Biochemist: The target is a DUF2577 domain-containing protein, with this sequence: MAFKPEFPTEGSPISKLFGLMGYVGYNPGGNIVRATVVKEPPNLAVRVDGETIDTSIDGLVCNPELLPHSEIVTINDERVAIEYDNKLNVGTKVYAFEPEHRQLLYILTLAE

The starting binder is an antibody Fv: VH: QVQLQESGPGLVKPSETLSLTCTVSGFSVSDSALHWVRQAPGKGLEWLGVILTNGNTWYNTPFTSRLTISVDTSKNQFSLKLSSVTAADTAVYYCARGYRLYFDHWGQGTLVTVSS VL: EIVLTQSPDFQSVTPKEKVTITCRASQSVYDNLHWYQQKPDQSPKLLIKHVNKLESGIPSRFSGSGSGTDFTLTINSLEAEDAATYYCQQYEDNQWTFGQGTKLEIK

Co-folded model of the target and the binder:
């Protein structure tokens, strides 16, 4: 199984944020936090601002648009794959959602 | 409030499949990395494998051909299947919750004996 | 593939003394080194996470230090309830591994 069915996987970054907010509204709550990438995929790790311990692969759910992926598009009636590279390089700032219990960190989008 | 509890048969015959279930409460199996760890009588702890929140599994190298970890979100459980067991697989089996690469909560363990 | 070697395997110690247990990794594990206590017939319990960060509810007589490949668990004034087996644990490259354990007994 490649991706959790509860994380929104379709749409623009803002549309995915709204999908995640719907998921969170079903749950008790949490905070939007800023974090910095400290290890690149596949062993992704981020450090939430102000924390001294990284959040690693065992506690991250990442927006797949930020990871290497491909999309199939139609150009002149021909199906073509567009390849996207990893966007999460060491030092990259992201916004993430931290549920109230802090066992899981959802990486939402790049911070700018 | 966070609890993990192992269950399953305490006796398994050689060559058969060992099957265990961990029932959790106080959190959702979909929100955490979930591990199995075992301890042969009088021996140390041995990590078996994990199922991550994205569904990916990683197994300790000697077990890659025999071990399956899966999750059942509707029952808030995850499970272990270890095929082709021998007496060497006799151990106490623990389920554990992973966080930031350590184990913050453990089940109480269940002894599984492999014997004719 | 990373091997954690603990020293000593066994130690008999007097109450109120300082106890030092070492864990050596065959390769750098950075700060992904954690310590657990296991009393007879009980599940392991997390003591120290990420080298030197004490878990909530653990007495301050426990501390950790080290980096890279060499790590130490220290009990500054041993109490009778500290008789247990102690394990270090690491993570690298999608593998979680434990040291072989150090058993402490009270004289």
């Amino acid at each position: 199984m490649a991706f959790k069915p509860e994380f929104p996987t379709e749409g623009s970054p803002i549309s995915k944020l709204f999908g995640l907010m719907g998921y969170v509204g079903y749950n008790p709550g949490g905070n939007i936090v800023r974090a910095t990438v400290v290890k690149e995929p596949p062993n992704l790790a981020v450090r939430v601002d102000g924390e001294t311990i990284d959040t690693s692969i065992d506690g991250l759910v990442c927006n797949p648009e930020l990871l290497p992926h491909s999309e199939i598009v139609t150009i002149n009636d021909e199906r073509v794959a567009i390849e996207y590279d990893n966007k999460l390089n060491v030092g990259t700032k992201v916004y993430a959602f931290e549920p109230e219990h802090r066992q899981l960190l959802y990486i939402l989008t790049l911070a700018e | 409030q966070v609890q993990l509890q192992e269950s399953g048969p305490g006796l398994v015959k050689p060559s058969e499949t060992l099957s265990l279930t961990c029932t959790v409460s106080g959190f959702s199996v979909s929100d955490s990395a979930l591990h199995w760890v075992r301890q042969a009588p009088g021996k140390g702890l041995e990590w078996l494998g994990v199922i991550l929140t994205n569904g990916n599994t990683w197994y300790n190298t000697p077990f890659t051909s025999r071990l399956t970890i899966s999750v059942d979100t509707s029952k808030n459980q995850f499970s272990l299947k270890l095929s082709s067991v021998t007496a060497a697989d006799t151990a106490v089996y623990y389920c554990a919750r992973g966080y930031r690469l350590y184990f913050d909560h453990w089940g109480q363990g269940t002894l599984v004996t492999v014997s004719s | 593939e990373i091997v954690l070697t603990q020293s000593p395997d066994f130690q008999s110690v007097t109450p109120k003394e300082k106890v030092t247990i070492t864990c050596r990794a065959s390769q750098s594990v950075y700060d992904n080194l954690h310590w657990y206590q296991q009393k007879p017939d009980q599940s392991p319990k997390l003591l120290i996470k990420h080298v030197n960060k004490l878990e909530s509810g653990i007495p301050s007589r426990f501390s950790g230090s080290g980096s890279g490949t060499d790590f130490t668990l220290t009990i500054n004034s041993l109490e009778a309830e500290d008789a247990a087996t102690y394990y270090c644990q690491q993570y690298e490259d999608n593998q979680w591994t434990f040291g072989q354990g150090t058993k402490l007994e009270i004289k």

How does it sit on the target?

Structural biologist: Every structure and outcome here is computed, not measured. Numbering runs sequentially along each chain, and any residue not marked heavy or light belongs to the target.

Heavy CDR3 grips a target loop, with the backbones of heavy Tyr99, Arg100 and Leu101 hydrogen-bonding to Asp58. Heavy Arg100 also forms a salt bridge with Glu51, hydrogen-bonds to Thr55 and rests on Ile53. Heavy Ala33 and Leu52 lie against Asp58, and heavy Asp31 against Leu104. Light His50 and Lys53 cover Ile53, light Tyr91 hydrogen-bonds to Asn43, and light Glu92 pairs with Lys39.

Biochemist: Heavy Leu101 rests on Ser56 while its backbone holds Asp58. Can I order heavy L101R without losing binding?

Structural biologist: No, predicted binding drops sharply, and the complex cannot be placed reliably. A long, charged side chain probably fits poorly so close to the target loop.

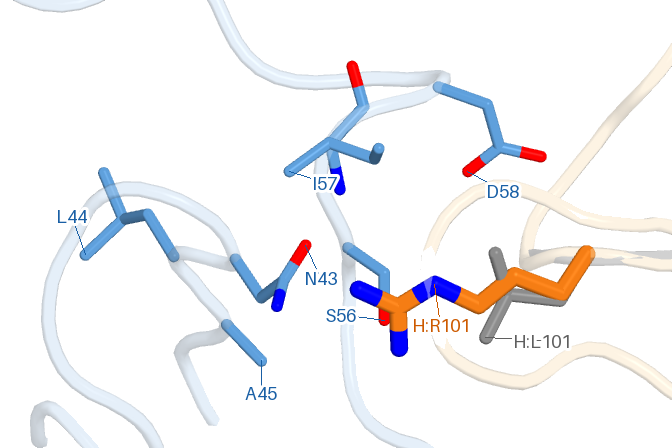
Heavy L101R is laid onto the earlier pose near Ser56 and Asp58, with the old side chain gray, the new one orange and target residues blue. The close-ups each come from a single predicted structure, whose polar contacts are dashed; only those that persist from model to model count as bonds in the text.

Biochemist: Heavy Gly98, in CDR3, only grazes Asp58 and Gln103. What does heavy G98N do to affinity?

Structural biologist: Predicted affinity falls steeply, with no dependable binding mode. Glycine may provide the room or backbone shape that lets its neighbours reach Asp58.

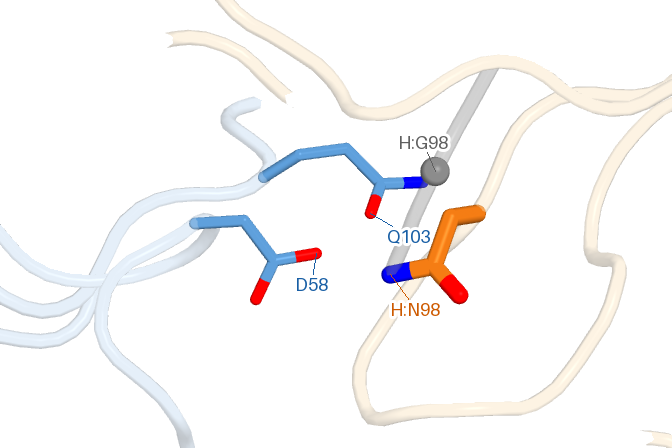
Heavy G98N is shown with target Asp58 and Gln103.

Biochemist: Heavy Asp104, later in that loop, just brushes Gln103. Is heavy D104P a poorer binder than the incumbent, our best design so far?

Structural biologist: Yes, it is predicted to be far poorer, and its placement is uncertain. Proline restricts the backbone and removes an amide hydrogen, which could distort the base of CDR3.

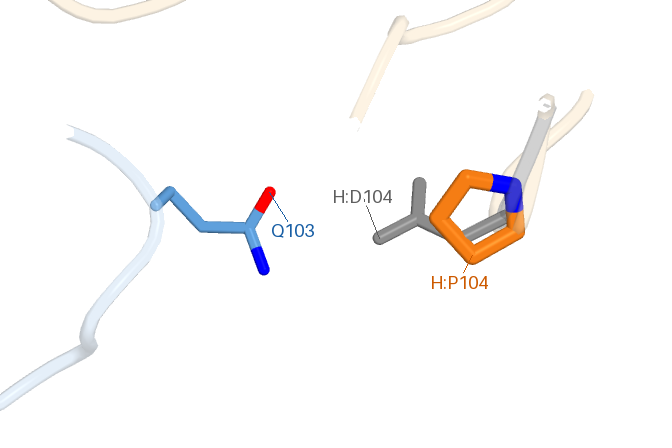
Heavy D104P is laid onto the earlier pose beside target Gln103.

Biochemist: Heavy Tyr102 makes only marginal contact with Asp58. Is heavy Y102K safe to order?

Structural biologist: No, expect a large loss of binding. There is no trustworthy complex to inspect, but the ring may support CDR3 from within the antibody in a way lysine cannot.

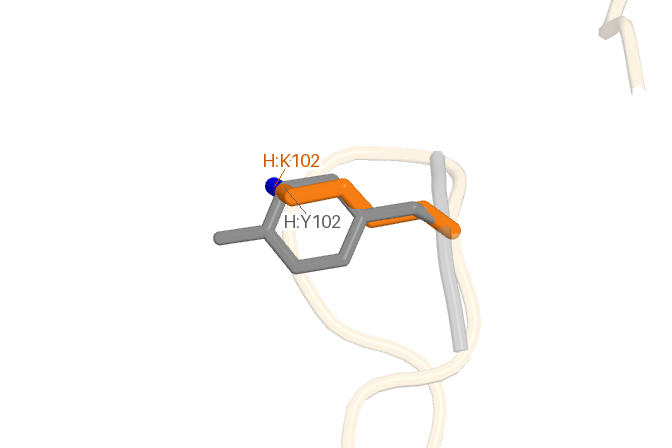
Heavy Y102K is laid onto the earlier pose, with no target residue close enough to draw.

Biochemist: Heavy Asn54, in CDR2, has no consistent target contact. How does heavy N54D affect affinity?

Structural biologist: There is no discernible predicted effect. Aspartate finds no lasting partner either, so the starting design remains the incumbent.

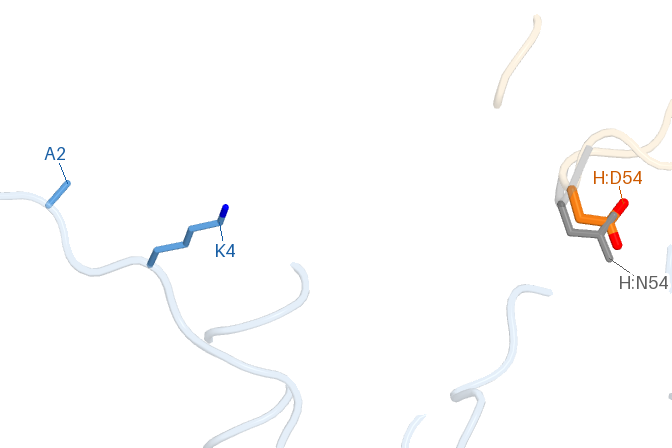
Heavy N54D is shown with target Ala2 and Lys4.

Biochemist: Light Tyr30, in CDR1, also lacks a regular partner. Is light Y30E a poorer binder?

Structural biologist: No, it is predicted to bind better and becomes the incumbent. Light Glu30 forms a salt bridge with Lys39, while light Glu92 loses its own, and heavy Tyr99 gains contact with Gly59. An acid near that lysine plausibly helps, though one bridge is traded for another.

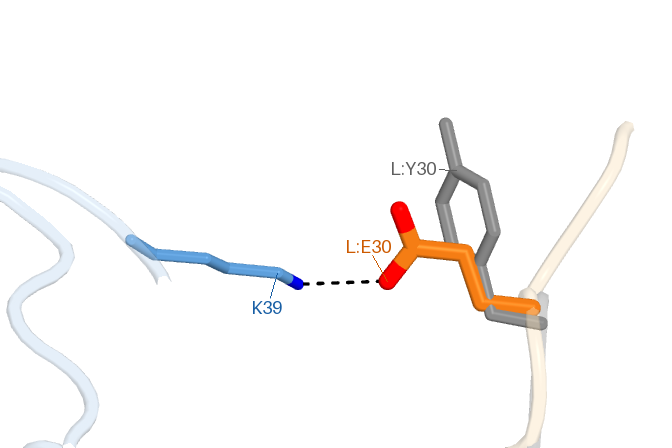
Light Y30E is shown with target Lys39.

Biochemist: Light Glu30 now pairs with Lys39, and light Lys53, in CDR2, lies against Thr52 and Ile53. Can I order light E30R/K53T without worry?

Structural biologist: No, modelled binding is much weaker, with no well-defined pose. Arginine could repel Lys39, and threonine may be too short to reach Ile53, but their effects cannot be separated.

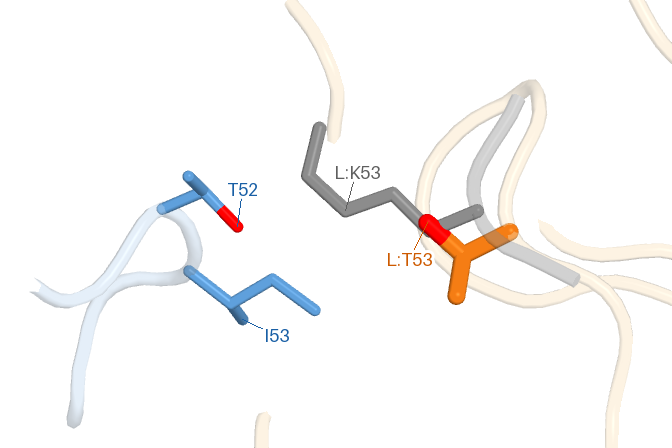
Light K53T is shown with target Thr52 and Ile53.

Biochemist: Light Asn94, in CDR3, skims Asn43 and Ile57. What is the effect of light N94T?

Structural biologist: Computed affinity decreases greatly, and the arrangement becomes uncertain. Those faint contacts don't explain so large a loss, though threonine's branching near the backbone might disturb the loop.

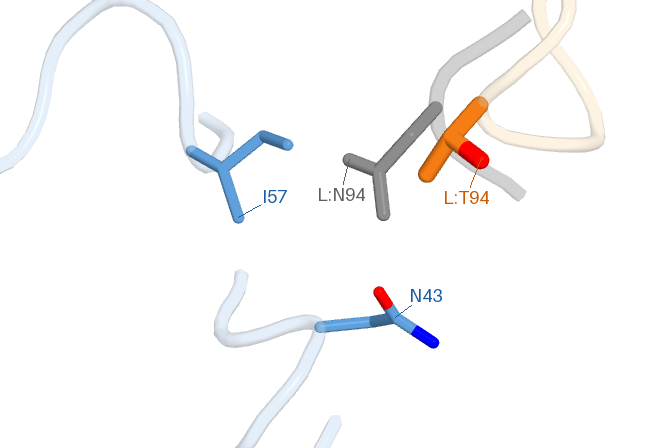
Light N94T is laid onto the earlier pose near target Asn43 and Ile57.

Biochemist: Heavy Thr53, in CDR2, touches Leu104, and heavy Leu101 still meets Ser56 and Asp58. Is heavy T53A/L101G poorer than the incumbent?

Structural biologist: No, it is a far better predicted binder, and both mutations carry forward with light Y30E. Heavy Gly101 keeps the backbone bond to Asp58 but gives up Ser56, and heavy Ala53 only grazes Val61 and Leu104. Heavy Leu52 and Trp58 now lie against Ile57, with the tryptophan also covering Pro42.

Smaller side chains may let the antibody settle more snugly, although neither mutation can take the credit alone. The gain comes despite light Glu30 losing its bridge to Lys39, light Lys49 leaving Ile53 and light Lys53 leaving Thr52.

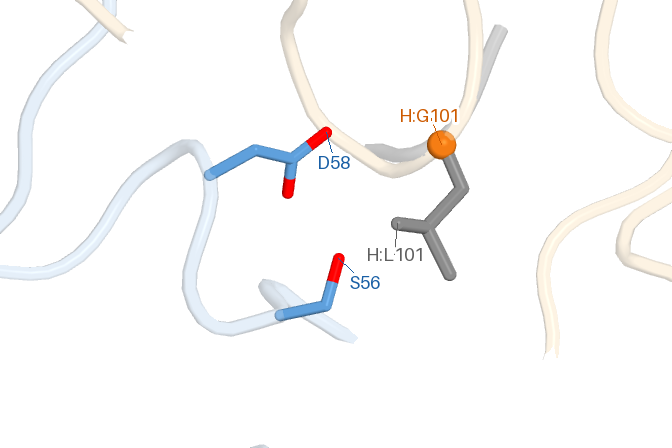
Heavy L101G is shown with target Ser56 and Asp58.

Biochemist: In this incumbent, heavy Asp31 of CDR1 rests against Arg102 and forms a salt bridge with it. Can I order heavy D31L and keep binding?

Structural biologist: No, binding is expected to drop. Leucine touches both Arg102 and Leu104, but that packing apparently fails to repay the lost charge pairing.

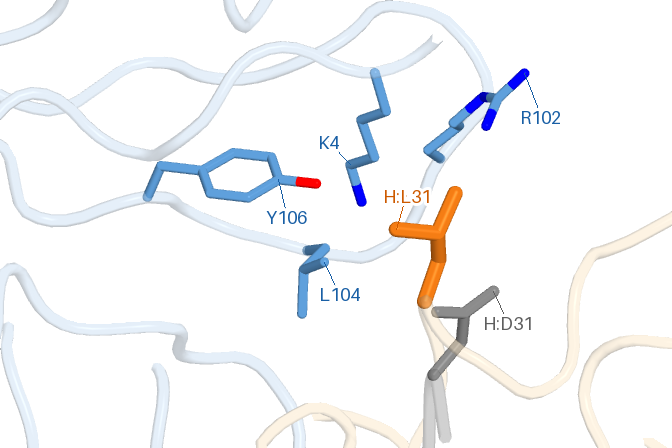
Heavy D31L is shown with target Arg102 and Leu104.

Biochemist: Heavy Tyr99 lies against Gly59 and Gln103 and bonds to Asp58 through its backbone. How does heavy D31L/Y99L, which also replaces the partner of Arg102, affect affinity?

Structural biologist: Predicted affinity decreases sharply, leaving no reliable pose. The loss exceeds that of heavy D31L alone, suggesting that leucine is a poor substitute for the flat aromatic ring.

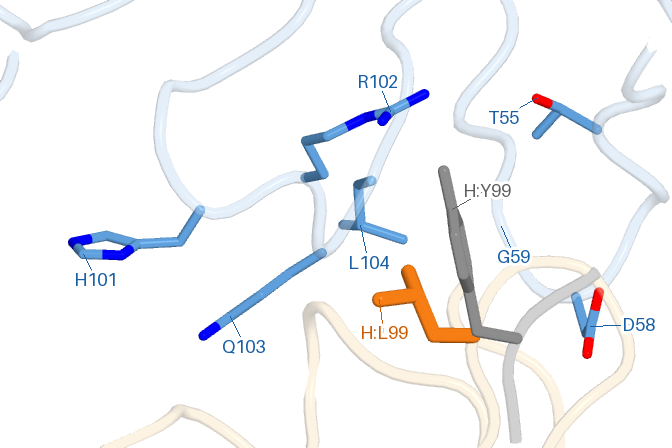
Heavy Y99L is shown with target Asp58, Gly59 and Gln103.

Biochemist: Heavy Y99S changes only that tyrosine over Gly59 and Gln103. Is this variant a poorer binder?

Structural biologist: Yes, far poorer in the prediction, with its contacts unresolved. Serine could in principle make the same backbone bond, so the tyrosine side chain itself seems to matter.

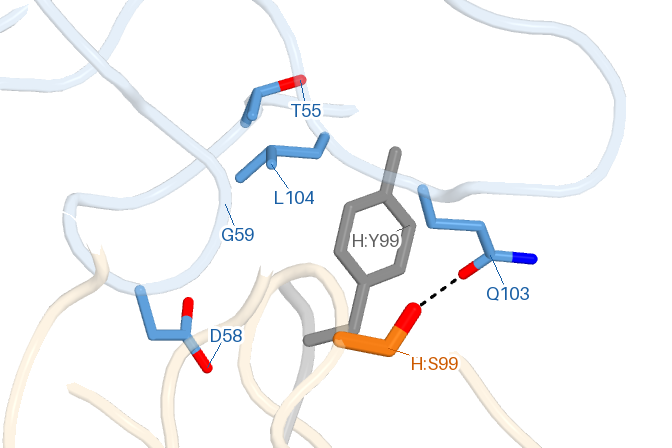
Heavy Y99S is shown with target Asp58, Gly59 and Gln103.

Biochemist: Heavy Leu52, in CDR2, sits against Ile57. Could I safely order heavy L52F?

Structural biologist: No, computed binding falls a long way, and no convincing complex emerges. Phenylalanine is also hydrophobic, so its larger, rigid ring is the likely problem.

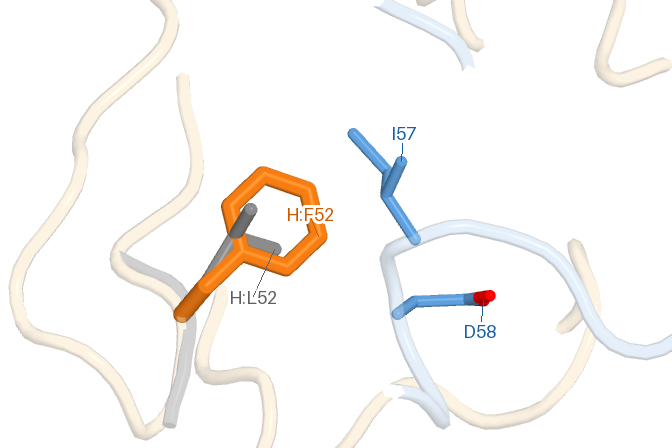
Heavy L52F is laid onto the earlier pose near target Ile57 and Asp58.

Biochemist: Light Asn94 now hydrogen-bonds to the backbone of Pro42 and contacts Asn43 and Ile57. What does light N94Q do?

Structural biologist: Predicted affinity is about the same, so the incumbent stays. Glutamine keeps those contacts and adds a hydrogen bond to Asn43, as does light Tyr91, while light Glu30 regains Lys39. Keeping the amide may be why it is tolerated, but the extra contacts bring no clear benefit.

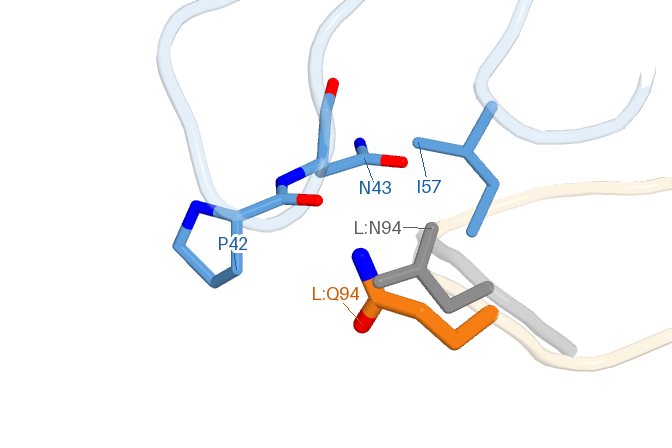
Light N94Q is shown with target Pro42, Asn43 and Ile57.

Biochemist: Heavy Tyr99 engages Asp58, Gly59 and Gln103, and light Tyr91, in CDR3, rests on Ser56. Is heavy Y99N/light Y91N poorer than the incumbent?

Structural biologist: Yes, it is modelled as much poorer, and the antibody shifts. Heavy Asn99 keeps only Gln103, and light Asn91 scarcely reaches Ser56 and Asp58. Heavy Asp31 loses Arg102, and heavy Trp58 loses Pro42. New bonds join heavy Arg100 to Glu98, light Asn94 to Asn43 and light Trp96 to Asp58, but they apparently cannot replace the earlier fit. Either mutation could contribute.

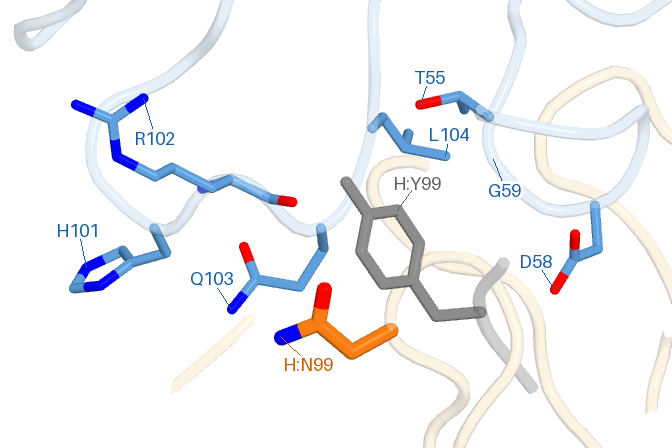
Heavy Y99N is shown with target Asp58, Gly59 and Gln103.

Biochemist: With heavy Gly101 bonded to Asp58 and light Tyr91 against Ser56, can I order heavy G101K/light Y91N without losing binding?

Structural biologist: No, expect a severe drop, with the pose undetermined. Lysine may crowd the target loop, as suspected for arginine there, but losing the light tyrosine could also matter.

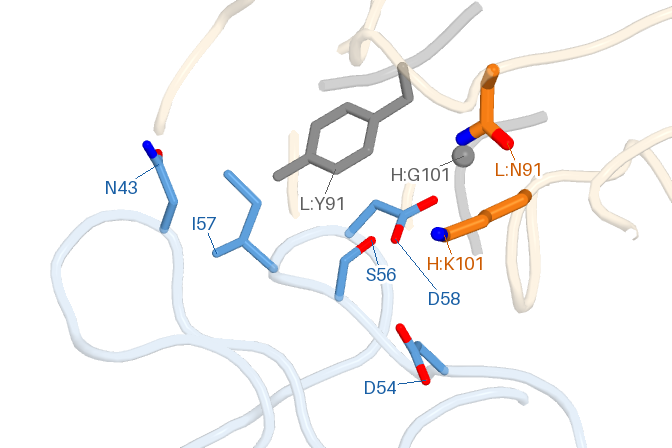
Heavy G101K/light Y91N is shown with target Asn43, Ser56 and Asp58.

Biochemist: Light Glu30 now sits near the similarly charged Asp54, and light Lys53 touches Ile53. What does light E30R/K53T do on this background?

Structural biologist: Predicted affinity decreases, though less steeply than before. Light Arg30 bridges to Asp54 but approaches the positive Lys39, which pairs with light Asp93. Light Thr53 makes no lasting contact. Repulsion, lost packing or both could be responsible.

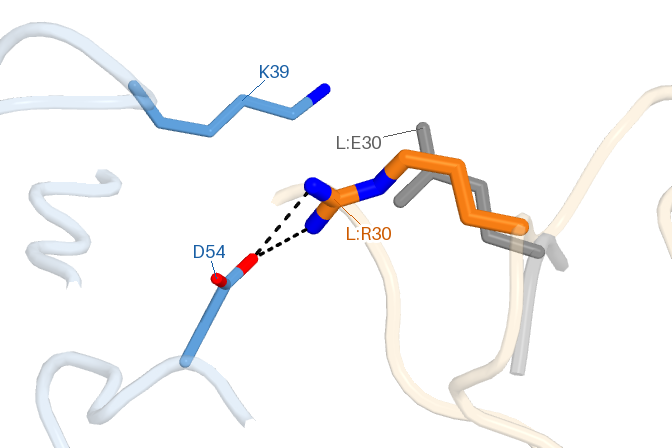
Light E30R is shown with target Lys39 and Asp54.

Biochemist: Heavy Leu52 contacts Ile57, and heavy Arg100 engages Glu51, Ile53, Thr55 and Asp58. Is heavy L52V/R100K a poorer binder?

Structural biologist: Yes, it is predicted to be poorer. Valine hardly reaches Ile57 and Asp58, while lysine keeps the arginine's contacts except the hydrogen bond to Thr55. Either loss may count, despite new contacts from light Asp93 to Lys39, light Asn94 to Asn43 and light Trp96 to Ile57.

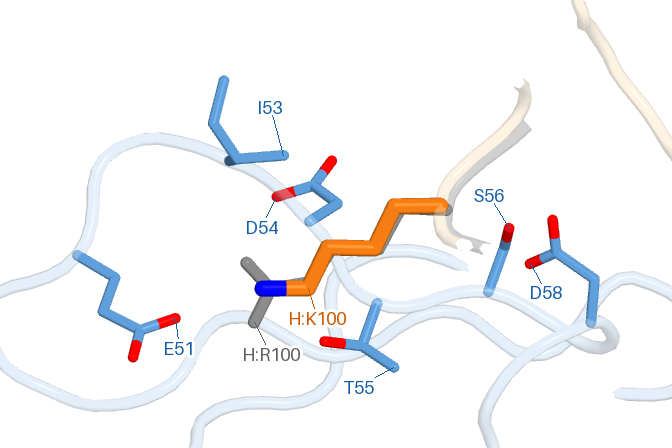
Heavy R100K is shown with target Glu51, Ile53, Thr55 and Asp58.

Biochemist: Which design ranks best overall?

Structural biologist: The variant with light Y30E and heavy T53A/L101G, which has a confidently modelled interface and far better predicted binding than the start: VH: QVQLQESGPGLVKPSETLSLTCTVSGFSVSDSALHWVRQAPGKGLEWLGVILANGNTWYNTPFTSRLTISVDTSKNQFSLKLSSVTAADTAVYYCARGYRGYFDHWGQGTLVTVSS VL: EIVLTQSPDFQSVTPKEKVTITCRASQSVEDNLHWYQQKPDQSPKLLIKHVNKLESGIPSRFSGSGSGTDFTLTINSLEAEDAATYYCQQYEDNQWTFGQGTKLEIK

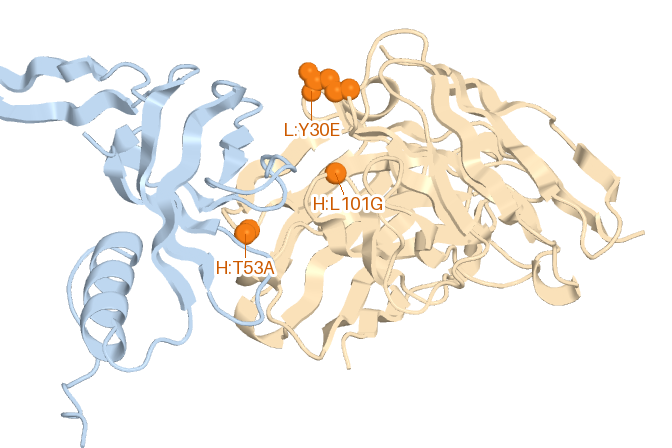
The whole final complex shows the target in pale blue and the binder in pale orange, with side chains that differ from the start as orange spheres.

Biochemist: So what does this target want from a binder?

Structural biologist: The predictions favor a backbone cradle for Asp58, formed by heavy residues 99 to 101. That means tyrosine at heavy 99 to cover Gly59 and Gln103, arginine at heavy 100 to reach Glu51, Ile53 and Thr55, and glycine at heavy 101, whose benefit is seen only together with alanine at heavy 53.

Around that core, they favor an acid at heavy 31 for Arg102, heavy Leu52 and Trp58 against Ile57, and an amide at light 94 beside Pro42 and Asn43. The best design also keeps light Tyr91 on Ser56, light His50 and Lys53 on Ile53, and light Glu92 paired with Lys39. Glutamate at light 30 helps when introduced, though its salt bridge does not persist.

They disfavor long positive side chains at heavy 101, smaller replacements for heavy Tyr99, phenylalanine at heavy 52, threonine at light 94 and the light E30R/K53T pair. They also favor leaving heavy Gly98, Tyr102 and Asp104 alone, since residues with little target contact may still shape the loop that holds Asp58.